Side-chain replacements in a minibinder for an Apple domain-containing protein

The binder covers a surface formed by a β-strand, a neighbouring helix and nearby loops of an Apple domain-containing protein from oysters (Ostreidae). All structures and binding effects described here are computed rather than measured, and they may be mistaken.

Target sequence: MASVKWLQWIVLEFFSFTMCLAKYFTLVLPHADKSSTVIPIGVLTSQTKLHCATLCDLVPSCYSFTYSIDSLADNCRLLPSTAKSSTFTVSAAGNKHYERKVDCGACSTANYTLAMTNTFSCQLQQETPHPSGWVKSDSGIVLNGNNQDHVATSSGCNTNPIYQCLQFGWYGTGPLTLTVSGGSGVWPTTYFSKSAEEGQYLQELVKLDIGPQDSTVIRFIGHKNTPSSLGLFFIRMTNCPCSCVT

Starting binder sequence: MDREAIRRALREIRRLLRRFGVSERVIRVLLRRLARILRRMLEEGEEEVLVPVPVYDRRTGRITTYAIDLVRVPSPDASSPPQIRVTITPLT

Folding the sequences together gives this model.
């Protein structure tokens, strides 16, 4: 029978790794020598900025903190998520602002199947079946049609985190337009739009500004004329910022 | 390139954590995570990153938090990649 100390040690070490993998803090340079107008979660005296960071780390509602190098008291202010950039309007010499970040190792990635047939899992599907629209190719899908918009829509990921970054690979030659849009409702938000005449294989990283209440449906809208070529060869979405993908 | 700056920073982090008596198993996991953080730091142009790392210390039976401060500093040679200054402070 394993000793209680041995089991307690394993649990504590695992807990330490879990906490370590979740968070770190980065300096927000534009807020140097400034203070937020938002009421802090707490105001504390901390010997170092590192102690202040540790205090913020222990408080789940703490999304950022300011630390003053010019003050010996009340120099660590723990801030909620409402302390956005627009609230940093008060001059405060010696203040530094540090913002919580998520460790990229915890990101979830959805890879979409590029096929014009329904599959059980994540897929890109032509919104309205059209014999001259998006069609299967050796390495992805290609736009077969000309002179009108053809839409391919993401579907099939039943439960997902809030996606923050779209990565995709595409190519095109000649006059064309490729647009990526998303969100719920009548007026989708455009996240990406290019018109191009020169073809190269390109990879795109597109920030998705999708809130927790929004749909994660993404549409690829292609428009081209003969002899232009347009194709997609991979689509990935992740629940982390685009800075984590590269 | 940034790759060399990251390698030097990871070597210094390993050296410092060994001096504090952190096990090689824990160091290995931390270095993998810190490599990702350093890469993001340089790609996004972040000037400073603070990483609090709680670690269970078998000798004392307590959790010691190692606060890692990573600061991007200009290279003495403008054509050289930026340097990363590493500071690790055990917090009680």
């Amino acid at each position: 029978m394993a000793s209680v100390k041995w089991l307690q040690w394993i649990v504590l070490e695992f807990f330490s790794f879990t906490m370590c993998l979740a968070k770190y803090f980065t300096l927000v340079l534009p807020h140097a020598d400034k203070s937020s107008t938002v009421i802090p979660i707490g105001v504390l005296t901390s010997q170092t900025k590192l102690h202040c960071a540790t205090l913020c780390d222990l408080v789940p509602s703490c999304y950022s903190f300011t630390y003053s190098i010019d003050s010996l008291a009340d120099n660590c202010r723990l801030l909620p998520s409402t302390a956005k950039s627009s609230t940093f309007t008060v001059s405060a010499a010696g203040n530094k602002h540090y913002e919580r970040k998520v460790d990229c190792g915890a990101c979830s990635t959805a890879n979409y199947t590029l096929a014009m047939t329904n599959t059980f899992s994540c897929q890109l599907q032509q919104e309205t079946p059209h014999p001259s629209g998006w069609v299967k190719s050796d390495s992805g899908i290609v736009l077969n049609g000309n002179n009108q918009d053809h839409v391919a829509t993401s579907s099939g990921c039943n439960t997902n985190p809030i996606y923050q970054c779209l990565q995709f690979g595409w190519y095109g030659t000649g006059p064309l337009t490729l647009t990526v849009s998303g969100g719920s409702g009548v007026w989708p938000t455009t996240y990406f739009s290019k018109s191009a005449e020169e073809g190269q294989y390109l990879q795109e990283l597109v920030k998705l500004d999708i809130g927790p209440q929004d749909s994660t449906v993404i549409r690829f809208i292609g428009h081209k004329n003969t002899p232009s070529s347009l194709g997609l060869f991979f689509i990935r979405m992740t629940n982390c910022p685009c800075s984590c993908v590269t | 390139m940034d790759r060399e700056a990251i390698r030097r920073a990871l070597r210094e982090i390993r050296r410092l954590l060994r001096r504090f008596g952190v096990s090689e198993r824990v160091i290995r996991v931390l270095l993998r995570r810190l490599a990702r953080i350093l890469r993001r730091m340089l790609e996004e142009g972040e000037e400073e990153v603070l990483v609090p790392v709680p670690v269970y210390d078998r000798r004392t039976g307590r959790i010691t938090t190692y606060a890692i401060d990573l600061v991007r500093v200009p290279s003495p040679d403008a054509s050289s990649p930026p340097q990363i200054r590493v500071t690790i402070t055990p917090l009680t």

The binder's first strand pairs with the target's strand at Phe25 and Leu27, while its second and third strands face the target helix that carries Lys49, Leu50, His51 and Thr54. Each variant is made from, and compared with, the best design so far.

1. The first variant combines E46G and L91Y. Binder Glu46, in a loop, rests against target Thr26, and Leu91, on the third strand, touches target Leu50 and His51. Predicted binding is about the same, so the starting design stays. Gly46 makes no steady contact, while Tyr91 adds packing against target Thr54 and hydrogen bonds to Thr48 and the His51 backbone. A loss and a gain may cancel, or neither may matter much.

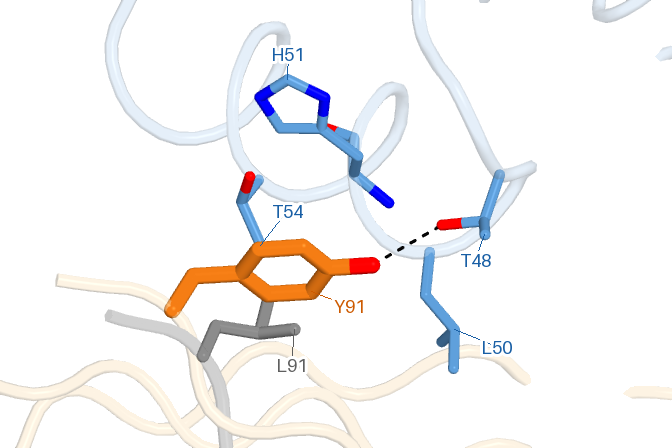
L91Y beside target Thr48, Leu50, His51 and Thr54, with the old side chain gray, the new one orange and target residues blue. These views use one predicted model apiece and draw its polar contacts as dashes; the description keeps to bonds found in a majority of the models.

2. Next come D69E and T89E. On the binder's second strand, Asp69 forms a salt bridge with target Lys49 and touches Leu50; Thr89, on the third, only grazes that leucine. The variant is predicted to bind better and becomes the best design so far. Glu69 keeps the salt bridge and also packs against Lys49, while Glu89 hydrogen-bonds to target Thr48. Elsewhere, binder Glu48 gains a salt bridge with target Lys96. Glutamate's reach probably helps, though the credit cannot be divided between the replacements.

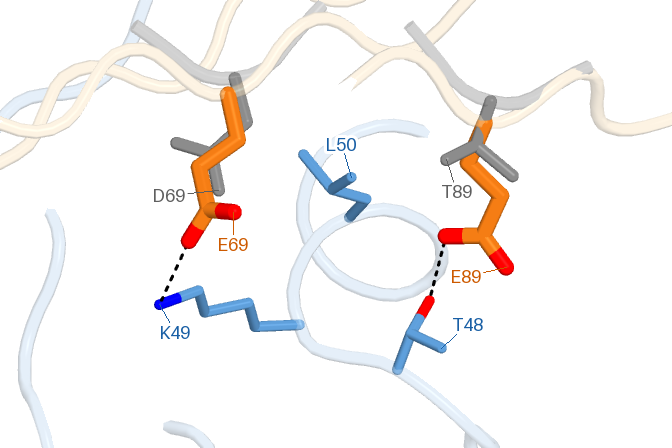
D69E and T89E beside target Thr48, Lys49 and Leu50.

3. E47I replaces a binder loop glutamate that lies against target Leu29. Predicted binding hardly changes, and Glu47 is kept. The isoleucine only brushes Leu29, so offering this leucine a hydrophobic partner seems to add little.

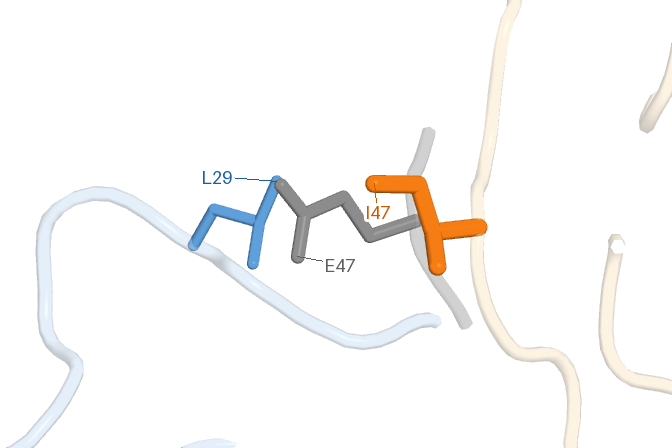
E47I beside target Leu29.

4. E69L and E89D alter the binder residues that bond with target Lys49 and Thr48, respectively. This variant is a poorer predicted binder and is set aside. Leu69 still packs against target Lys49 and Leu50 but cannot form a salt bridge, and the shorter Asp89 loses the hydrogen bond. Either loss could be responsible.

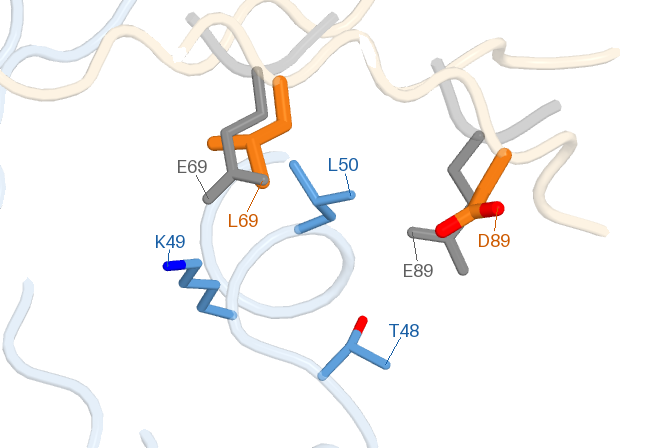
E69L and E89D beside target Thr48, Lys49 and Leu50.

5. R33V is paired with L50Y. Binder Arg33, on the second helix, touches target Cys20 and Leu21. Binder Leu50 pairs its backbone with target Phe25 and nestles among Lys49, Leu50, Ala53 and Tyr98. Predicted binding is far weaker, and both replacements are dropped. No reliable bound arrangement emerges. Tyrosine may be too bulky for the leucine's niche, but losing the arginine could also contribute.

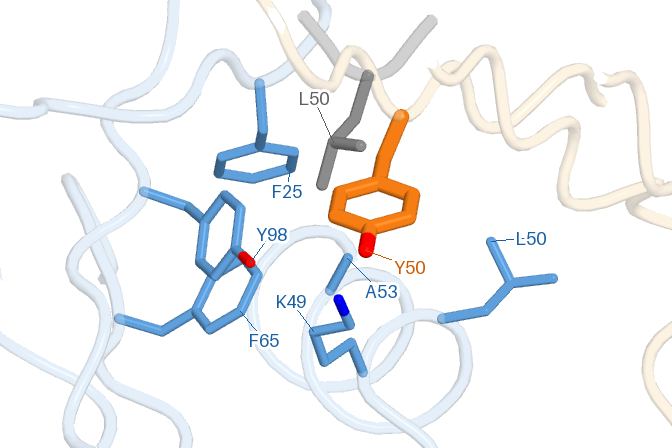
L50Y among target Phe25, Lys49, Leu50, Ala53, Phe65 and Tyr98.

6. E69F puts an aromatic ring in place of the binder glutamate that pairs with target Lys49 and packs against Leu50. The variant is predicted to bind worse and is discarded. Phe69 touches both residues, but the salt bridge is gone, as is the hydrogen bond from binder Glu89 to target Thr48. As with leucine here, packing apparently cannot stand in for a negative charge.

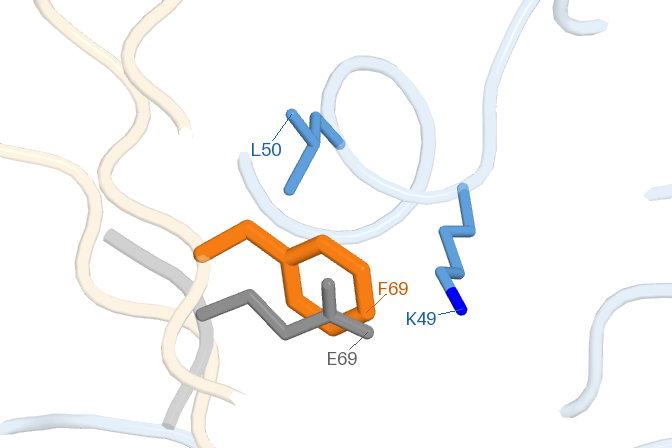
E69F beside target Lys49 and Leu50.

7. V49A trims a valine on the binder's first strand that packs against target Tyr24. Predicted binding is weaker, so the valine stays. Alanine only skims target Tyr24, Phe25 and Thr26, and a new salt bridge from binder Glu46 to target Lys101 does not compensate. Valine probably helps both by covering the aromatic ring and by favoring a β-strand.

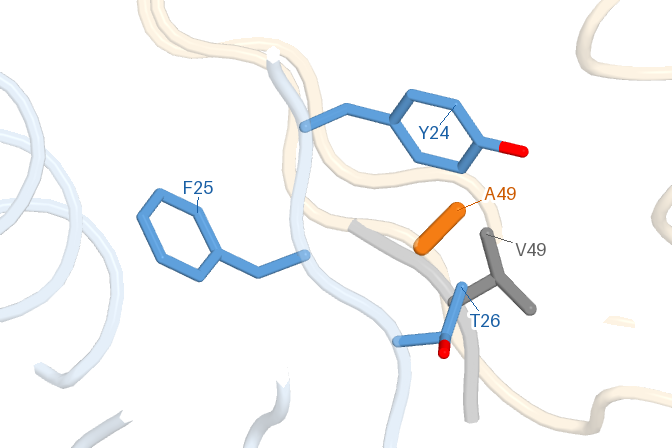
V49A beside target Tyr24, Phe25 and Thr26.

8. L91H changes the binder leucine that now touches target His51 and Thr54. The result is a better predicted binder, which becomes the best design so far. His91 keeps those contacts, reaches target Leu50 and hydrogen-bonds to Thr54. A compact ring that both packs and bonds seems to suit this partly polar patch. Tyrosine also made hydrogen bonds here without a net gain, although to other partners and alongside E46G.

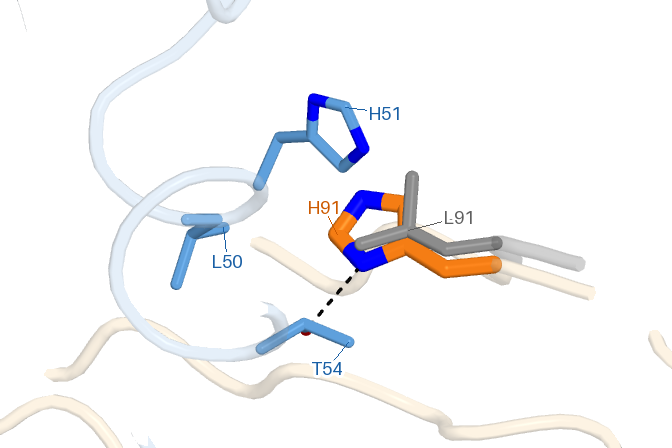
L91H beside target Leu50, His51 and Thr54.

9. E89D, now alone, shortens the binder glutamate that hydrogen-bonds to target Thr48 and touches Leu50. The variant is predicted to bind much worse and is rejected. Asp89 still touches Leu50 but loses Thr48, and binder His91 loses its contacts with target Leu50 and Thr54. Since the charge is unchanged, length is the likely issue, with effects that spread along the strand.

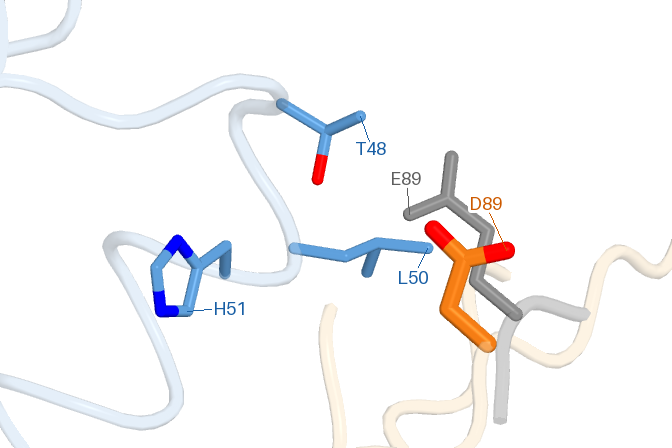
E89D beside target Thr48, Leu50 and His51.

10. L30I alters a residue of the binder's second helix with no steady target contact. Predicted binding is essentially unchanged, and Leu30 remains. Isoleucine likewise stays clear of the target.

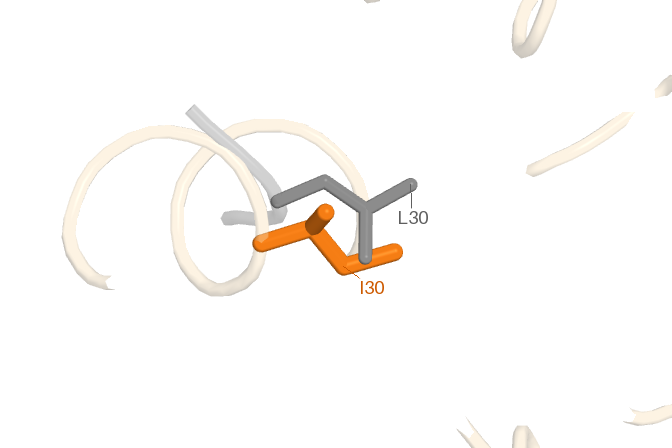
L30I, with no target residue close enough to be drawn.

11. E46N removes the charge from the binder loop residue resting on target Thr26. The variant is predicted to bind about as well and is not adopted. Asparagine makes the same contact, suggesting that charge matters little here.

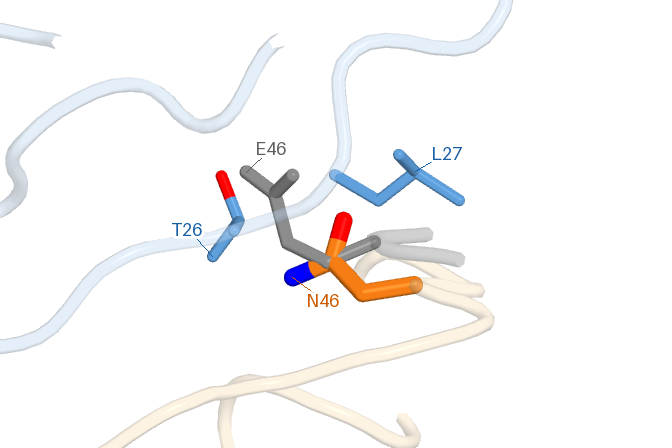
E46N beside target Thr26 and Leu27.

12. V53S changes a valine on the binder's first strand that has no lasting contact with the target. Predicted binding stays level, and Val53 is retained. Serine finds no partner either, and a hydrogen bond gained between binder Arg33 and the target Cys20 backbone brings no evident benefit.

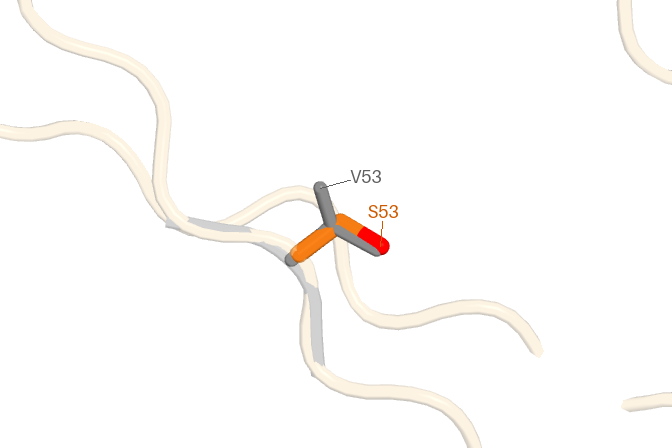
V53S, with the old binder laid onto the new pose and no target residue close enough to be drawn.

13. V29A and P82I affect the binder's second helix and a loop, at positions without steady target contacts. The variant is an equivalent predicted binder, and neither replacement is kept. Both new side chains remain outside the interface.

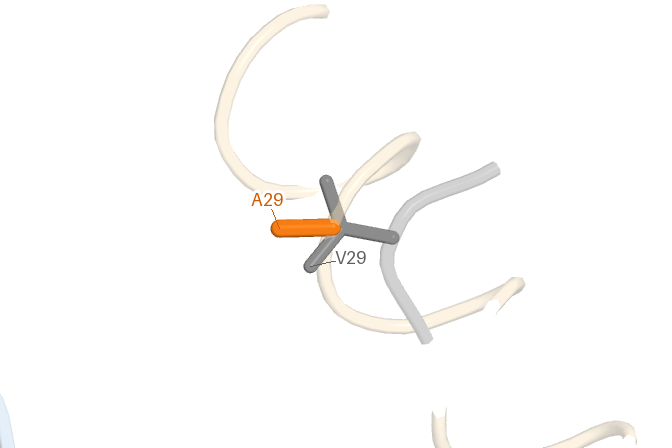
V29A, with no target residue close enough to be drawn.

14. R58P and P81G replace binder loop residues that do not consistently touch the target. Predicted binding is much as before, so the best design so far stands. Proline and glycine alter backbone flexibility, but neither engages the target here.

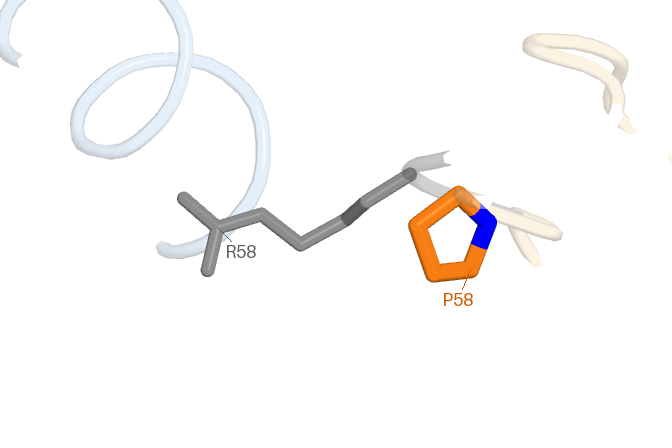
R58P, with the old binder laid onto the new pose and no target residue close enough to be drawn.

15. T87A shrinks a threonine on the binder's third strand that grazes target Leu50. There is no clear change in predicted binding, and Thr87 stays. Alanine makes the same glancing contact, so the hydroxyl seems dispensable.

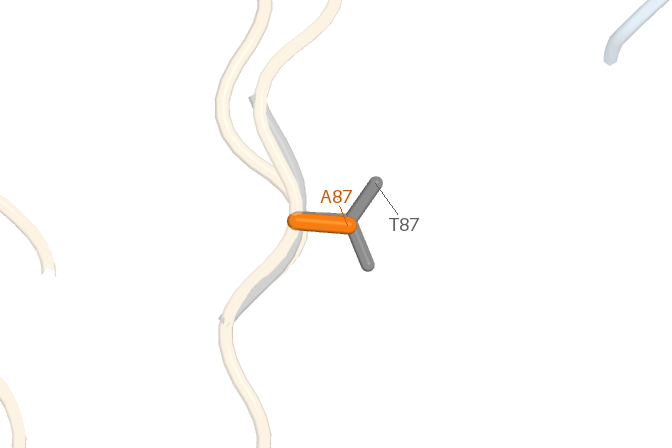
T87A beside target Leu50.

16. I37M accompanies E48S. Binder Ile37, on the second helix, packs against target Tyr24. Binder Glu48 pairs its backbone with target Leu27, hydrogen-bonds to Tyr98 and forms salt bridges with Lys49 and Lys96. Predicted binding is much weaker, and the variant is abandoned. Met37 still touches Tyr24, and Ser48 keeps the bonds to Leu27 and Tyr98, but its salt bridges vanish. Binder His91 also loses its bond to target Thr54. The missing charge is the likeliest cause, although I37M is not tested alone.

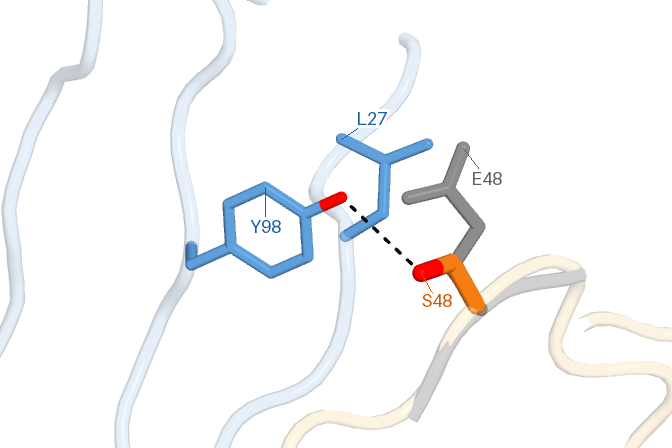
E48S beside target Leu27 and Tyr98, with the old binder laid onto the new pose.

17. E48Y and E69F place aromatic rings where binder glutamates pair with target Lys49 and, for Glu48, also Lys96. The variant is a far poorer predicted binder and is not carried forward. The complex cannot be modelled with confidence. E69F alone was already unfavorable, and E48Y probably compounds it by removing another acidic partner for the lysines.

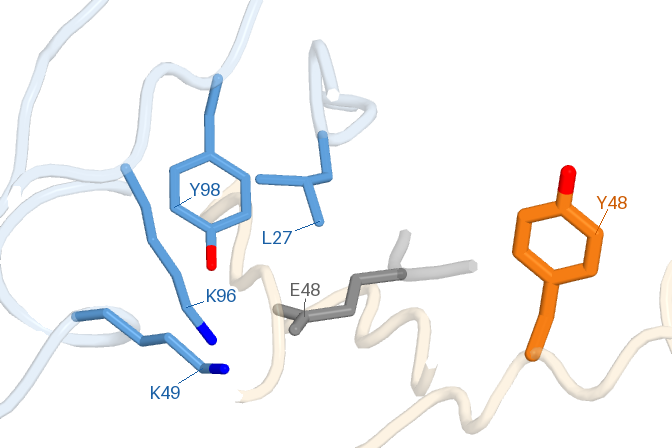
E48Y near target Leu27, Lys49, Lys96 and Tyr98, with the variant laid onto the earlier design's pose.

The best design overall is variant 8, carrying D69E, T89E and L91H. It is predicted to bind far better than the starting design, and its interface is modelled with confidence.

Final binder sequence: MDREAIRRALREIRRLLRRFGVSERVIRVLLRRLARILRRMLEEGEEEVLVPVPVYDRRTGRITTYAIELVRVPSPDASSPPQIRVTIEPHT

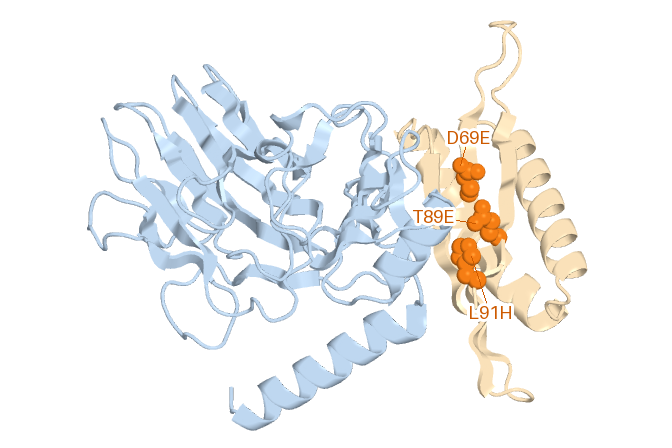
The final complex, with the target pale blue, the binder pale orange and side chains that differ from the start shown as orange spheres.

For this target, the predictions favor a binder strand whose positions 48 and 50 pair with the backbone of target Leu27 and Phe25. Along it, Val49 covers target Tyr24, joined by binder Ile37 and Val51, and leucine at 50 fits beside the target helix. They favor glutamate at binder positions 48 and 69, facing the target's lysines, glutamate at 89 to reach target Thr48, and histidine at 91 against Thr54. They argue against shortening the side chain at 49 or 89 and against hydrophobic residues at 69. Less certainly, since these replacements came in pairs, they disfavor losing the charge at 48 or adding bulk at 50. The replacements tried at binder positions 46, 47 and 87, and those away from the interface, make little predicted difference.